Student: What is the target, and where is its site?

Tutor: It is an AlpA family transcriptional regulator from Oxalobacteraceae, possibly just one domain. The site spans helices and neighbouring loops. Every structure and outcome here is a prediction, with no measurements behind it.

Student: The target sequence is: MKEHVMTTTRKFLRLPAVIEATGWSRATVWRKVKAGILPAPIPIGPKSVAWDAAEIAQWQQRCIDASRSIT

The starting nanobody, our first parent, is: EVQLVESGGGLVQPGGSLRLSCAASGVTSSINAMGWFRQAPGKGREFVATHSGILINGRTNYADSVKGRFTISRDNAGNSVYLQMNSLRAEDTAVYYCLFSELLPGGPFSFADYWGQGTQVTVSS

Folding the sequences together gives this model.
Amino acid sequence: MKEHVMTTTRKFLRLPAVIEATGWSRATVWRKVKAGILPAPIPIGPKSVAWDAAEIAQWQQRCIDASRSIT
Amino acid sequence: EVQLVESGGGLVQPGGSLRLSCAASGVTSSINAMGWFRQAPGKGREFVATHSGILINGRTNYADSVKGRFTISRDNAGNSVYLQMNSLRAEDTAVYYCLFSELLPGGPFSFADYWGQGTQVTVSS
């Protein structure tokens, strides 16, 4: 469930949103976390993790910038 | 094609030190990350340390279990990565694998991953 409140609240992304944001499979997402390429998720409960949405957005921008510098 | 050659493994007593090296050849992109993973007998491969290169301005990351004891570094060309392992413990015993991940043309998420053959580290009295 997505929650947005008046104060600055951190948005969390669950695995499906990260898959969509990268175009990677579930297995690839976890492989890239382990490789240190994708930022690691944070625990949000005893058996539950999520990604900080702002961190993912910053990471996406860095990847875009890097991809453009290869050309 | 990227090829990785690891070295520096061996047998050491608890409290000792080892330095692992990994040299990459056939590198096609300056946009890459290098790191170390390890696999103990009967366990899955686990993250140890990574040096993420240009993606995060040469930022290093460590597993909690090795922070303060292990140091990852890269040479100036970025084609070799090193893992200085100090204050070694029995639980550090594992095969250590070098990972090389490079960004290829085709988009911001087009990474290729390459793994080394592994080098054995044994911490035992």

Numbering is sequential along each chain, and all edits are in the binder. What about Ala33Ser with Phe111Leu?

Tutor: This variant underperforms badly in silico. In the parent, Ala33 touches target Ile37, and Phe111 lies against target Trp24 and Ile37. The variant has no reliable pose; added polarity or the missing ring could weaken that hydrophobic patch.

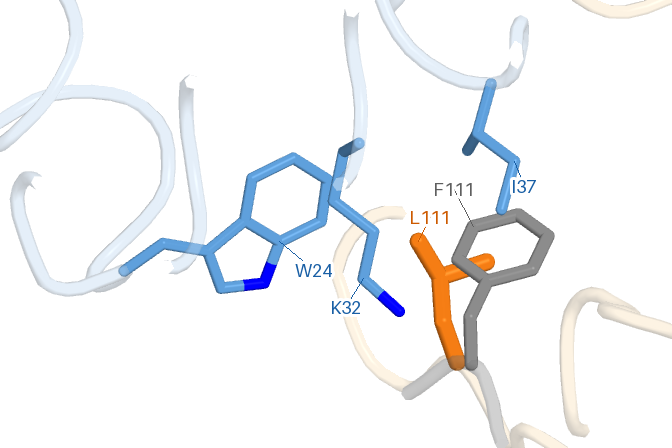
Phe111Leu near target Trp24, Lys32 and Ile37, with the old side chain gray, the new orange and target residues blue. Dashes in these pictures mark polar contacts in a single prediction; the text goes by what most predictions agree on, which may be fewer bonds.

Student: And Pro105Phe with Asp113Trp?

Tutor: They underperform by a wide margin in silico, and placement becomes uncertain. In CDR3, Pro105 meets target Ile70 and Asp113 forms a salt bridge with target Lys32. Tryptophan cannot supply that charge, though either edit could be responsible.

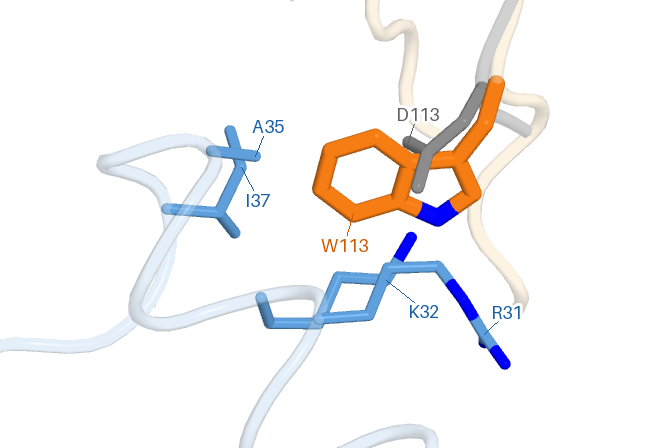
Asp113Trp, laid onto the parent's pose, near target Lys32 and Ala35.

Student: What does Thr50Leu do?

Tutor: It underperforms in silico. Thr50, in CDR2, hydrogen-bonds to the backbone of target Ala35 and rests against target Gly36. Leucine is larger and lacks the hydroxyl, which may explain why no dependable pose emerges.

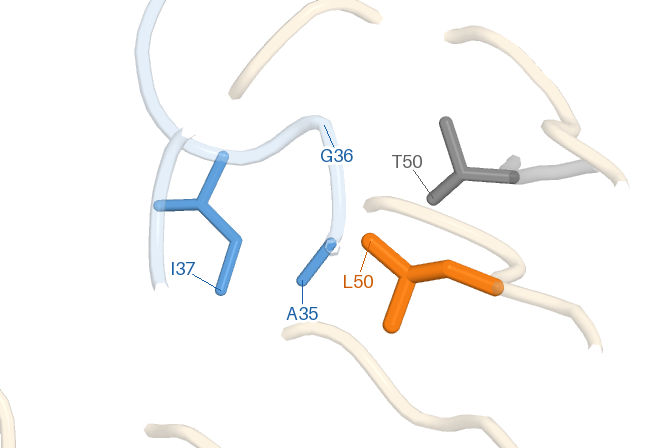
Thr50Leu near target Ala35, Gly36 and Ile37.

Student: How about Leu55Val and Phe109Arg?

Tutor: In silico, the pair underperforms heavily, with no trustworthy pose. Leu55 touches target Cys63 and makes a backbone hydrogen bond to target Arg62. Phe109 nestles among target Thr22, Trp24, Trp59, Gln60 and Cys63, where a charge is probably unwelcome, although the valine may contribute too.

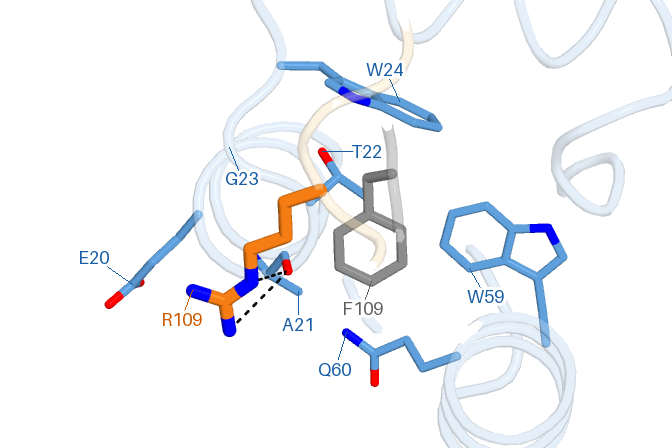
Phe109Arg near target Thr22, Trp24, Trp59 and Gln60.

Student: And Leu99Met with Pro105Phe?

Tutor: They underperform severely in silico. Leu99 contacts target Ala35 and Pro105 target Ile70, but the variant cannot be placed with confidence. Losing proline may loosen CDR3, yet Pro105Phe never appears alone in these comparisons.

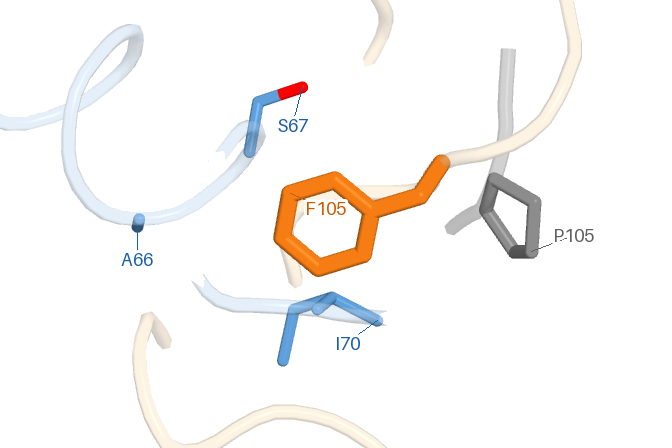
Pro105Phe near target Ala66, Ser67 and Ile70.

Student: What about Ile31Phe with Ile54Trp?

Tutor: This variant outperforms in silico and becomes the parent. Phe31, in CDR1, keeps the contact with target Ala66. Ile54 had no consistent partner, whereas Trp54 makes a backbone hydrogen bond to target Arg62. The rings may help seat the loops, but their contributions cannot be separated.

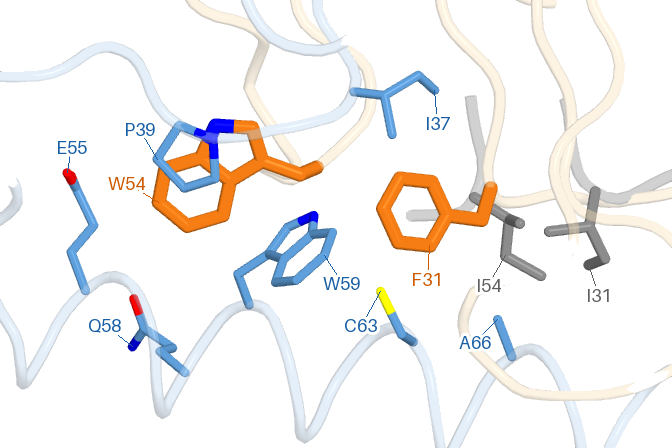
Ile31Phe and Ile54Trp near target Ile37, Pro39, Trp59, Cys63 and Ala66.

Student: And Pro105Lys with Asp113Tyr?

Tutor: Together they underperform in silico. Lys105 still reaches target Ile70. Tyr113 touches target Ala35 but trades the salt bridge to target Lys32 for a hydrogen bond, perhaps a poor exchange. Binder Phe109 also loses target Thr22.

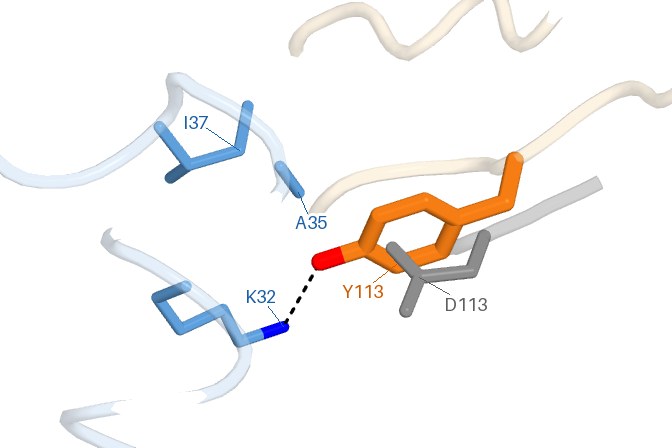
Asp113Tyr near target Lys32, Ala35 and Ile37.

Student: How do Ser29Thr and Gly107Leu fare?

Tutor: They underperform sharply in silico. Position 29 loses its faint contact with target Ile70, while Leu107, like the glycine, only grazes target Ser67. Binder Phe31 and Phe111 gain target Trp59, and Leu103 swaps target Ile70 for Cys63, while Phe109 loses target Thr22. Replacing the flexible glycine may reshape CDR3.

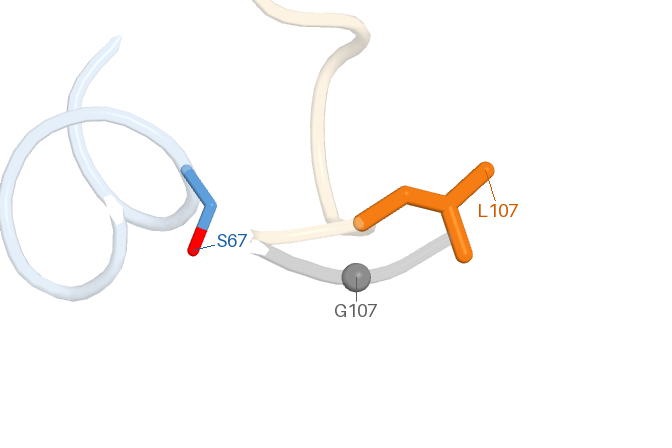
Gly107Leu near target Ser67.

Student: What of Pro108Leu with Phe111Gln?

Tutor: In silico, that variant underperforms greatly and has no convincing pose. Pro108 sits against target Cys63, Ile64 and Ser67, and Phe111 against target Trp24, Ile37 and Cys63. Lost rigidity or polar glutamine on this hydrophobic surface could be the cause.

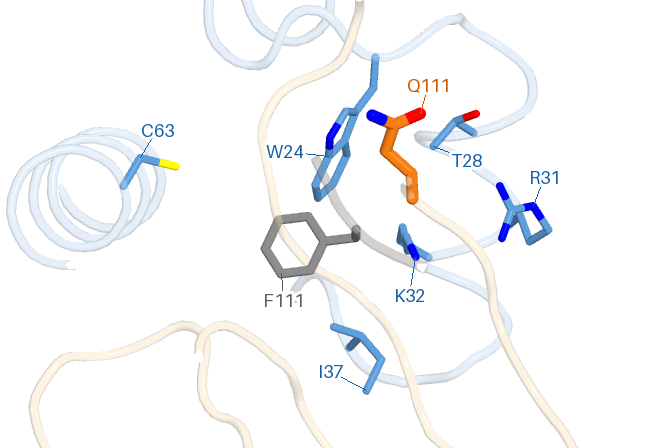
Phe111Gln near target Trp24, Ile37 and Cys63.

Student: And Trp54Phe with Ser101Phe?

Tutor: The pair underperforms substantially in silico. Phe54 keeps the backbone bond to target Arg62 and adds target Ile37. Phe101 retains target Ile37 and adds Ala35, and binder Leu55 reaches target Pro39. However, binder Leu99 loses target Ala35 and Phe111 loses target Cys63, so the bulk at 101 may displace its neighbours.

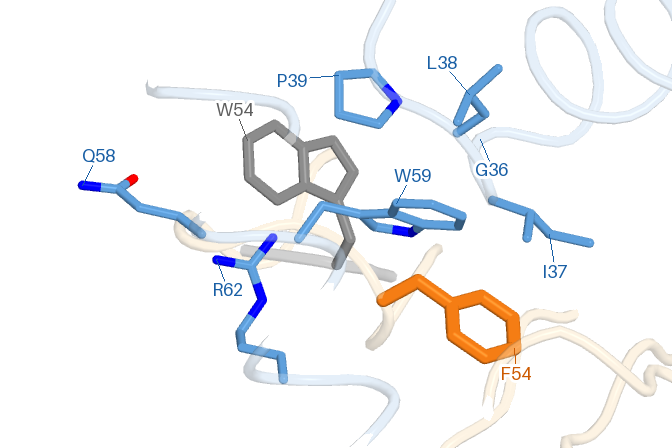
Trp54Phe near target Ile37, Pro39 and Arg62.

Student: What happens with Phe31Tyr and Thr50Glu?

Tutor: They underperform by a long way in silico. Tyr31 keeps target Ala66, adds Ile70 and hydrogen-bonds to target Ser69. But Glu50 loses the bond to target Ala35 and scarcely reaches Gly36. The pose shifts, parting binder Leu103 from target Ile70 and Phe111 from target Trp24. The new contacts apparently cannot compensate.

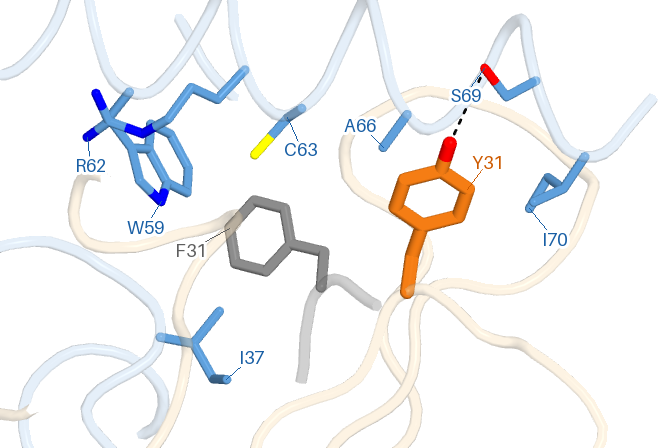
Phe31Tyr near target Ala66, Ser69 and Ile70.

Student: And Ser52Thr?

Tutor: It underperforms in silico. Ser52 hydrogen-bonds to the backbone of target Gly36, whereas Thr52 merely leans on that residue. The extra methyl probably turns the hydroxyl out of line.

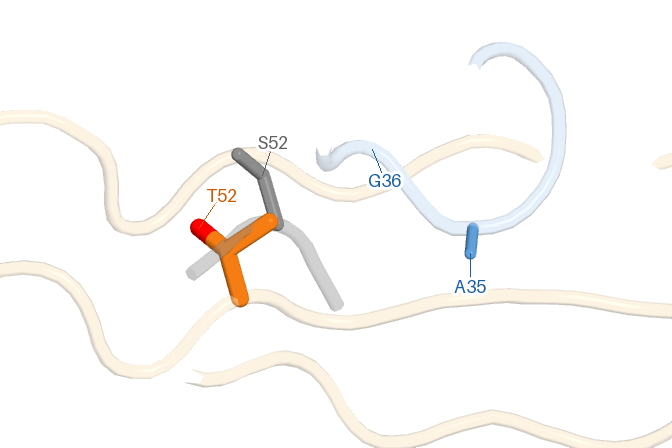
Ser52Thr near target Ala35 and Gly36, with the old binder laid onto the new pose.

Student: How about Asn57Asp with Leu104Ile?

Tutor: This pair outperforms in silico and is carried forward. Position 57 has no lasting target contact either way, and position 104 still just brushes target Ile70. Binder Thr50 gains a hydrogen bond to the backbone of target Gly36, suggesting an indirect effect of one or both edits.

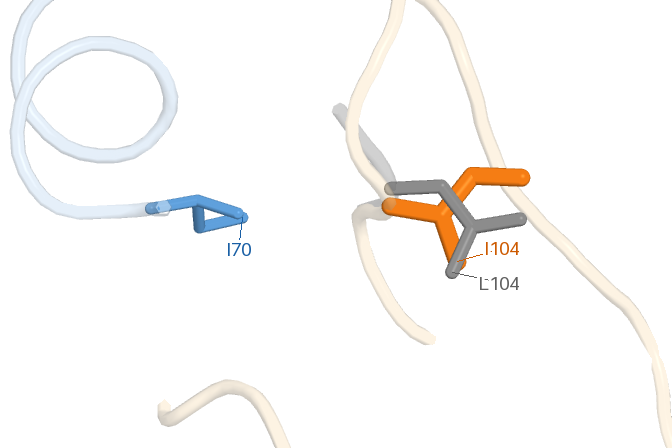
Leu104Ile near target Ile70.

Student: And Thr50Phe with Phe109Trp?

Tutor: They underperform drastically in silico, leaving the pose unresolved. Phenylalanine cannot make Thr50's bonds to target Ala35 and Gly36, and tryptophan may overfill Phe109's place beside target Trp24 and Trp59.

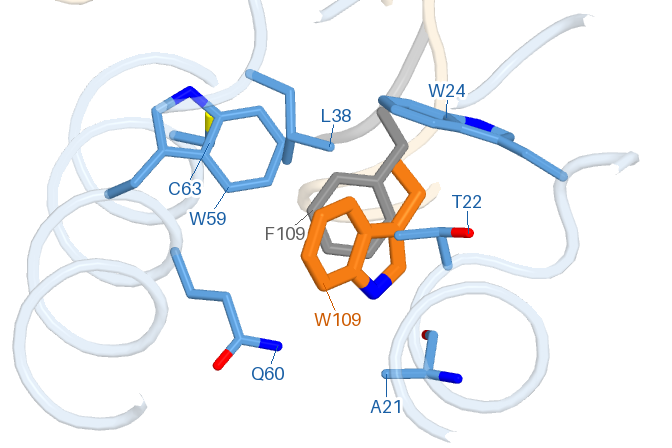
Phe109Trp near target Thr22, Trp24, Trp59 and Cys63.

Student: What does Leu55Glu do?

Tutor: It outperforms in silico, giving a new parent. Leucine and glutamate both only skim target Arg62, but binder Ile56 gains contact with target Ile37 and a backbone hydrogen bond to Arg62. Glutamate may suit this lightly engaged position near a positive charge and help CDR2 settle, though no salt bridge from it appears.

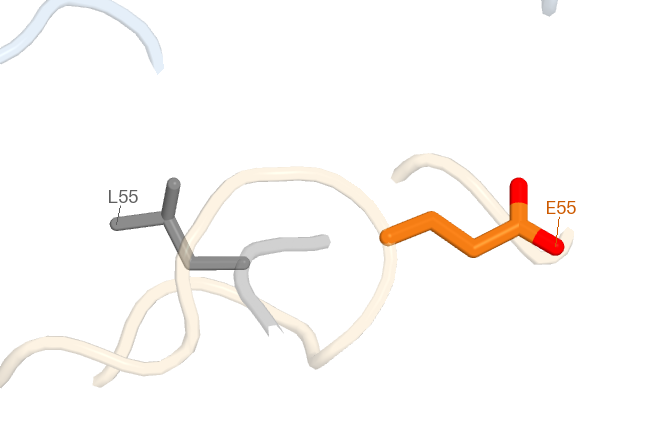
Leu55Glu, with the old binder laid onto the new pose and no target residue close enough to draw.

Student: And Phe31Met with Thr50Trp?

Tutor: In silico, they underperform by a large margin, without a credible pose. Phe31 covers target Arg62, Cys63 and Ala66, and methionine lacks its flat face. Tryptophan removes Thr50's hydroxyl and probably crowds target Ala35 and Gly36.

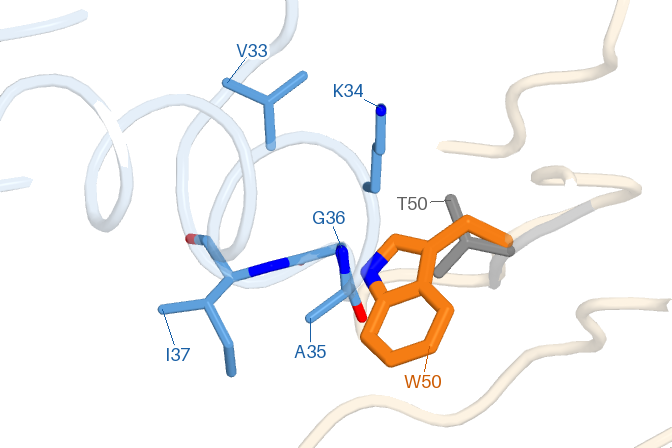
Thr50Trp, laid onto the parent's pose, near target Lys34, Ala35 and Gly36.

Student: Which design is best overall?

Tutor: The one carrying Ile31Phe, Ile54Trp, Leu55Glu, Asn57Asp and Leu104Ile. It far outperforms the start in silico, with a confidently predicted interface.

Its sequence is: EVQLVESGGGLVQPGGSLRLSCAASGVTSSFNAMGWFRQAPGKGREFVATHSGWEIDGRTNYADSVKGRFTISRDNAGNSVYLQMNSLRAEDTAVYYCLFSELIPGGPFSFADYWGQGTQVTVSS

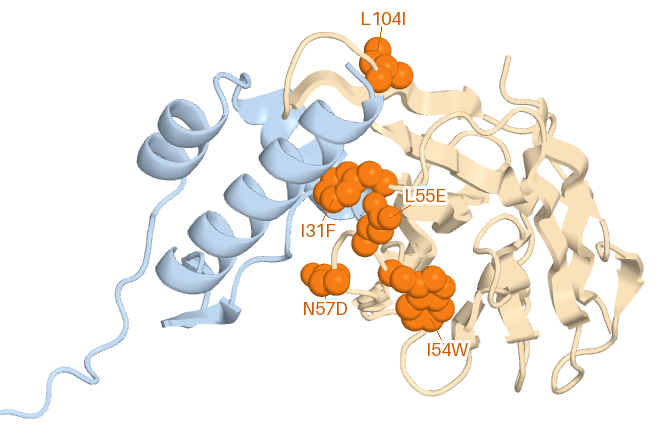
The final complex, with the target pale blue, the binder pale orange and side chains that differ from the start as orange spheres.

Student: What does this target want from a binder?

Tutor: The predictions favor a hydrophobic CDR3: Phe109 between target Trp24 and Trp59, Phe111 on target Trp24 and Ile37, Pro108 on target Cys63 and Ile64, and Leu103 and Pro105 on target Ile70. CDR1's Phe31 covers target Ala66, and framework Phe37 and Phe47 meet target Lys34.

They also favor small hydroxyl side chains, binder Thr50 and Ser52, bonding to the target backbone at Ala35 and Gly36. Binder Asp113 pairs with target Lys32, and binder Arg59 with target Glu55. At the binder's own position 55, glutamate is preferred to leucine.

They disfavor bulk at binder position 50 and branching at 52. Changing the CDR3 prolines, phenylalanines, Ser101, Gly107 or Asp113 also looks risky, though that evidence comes only from paired edits.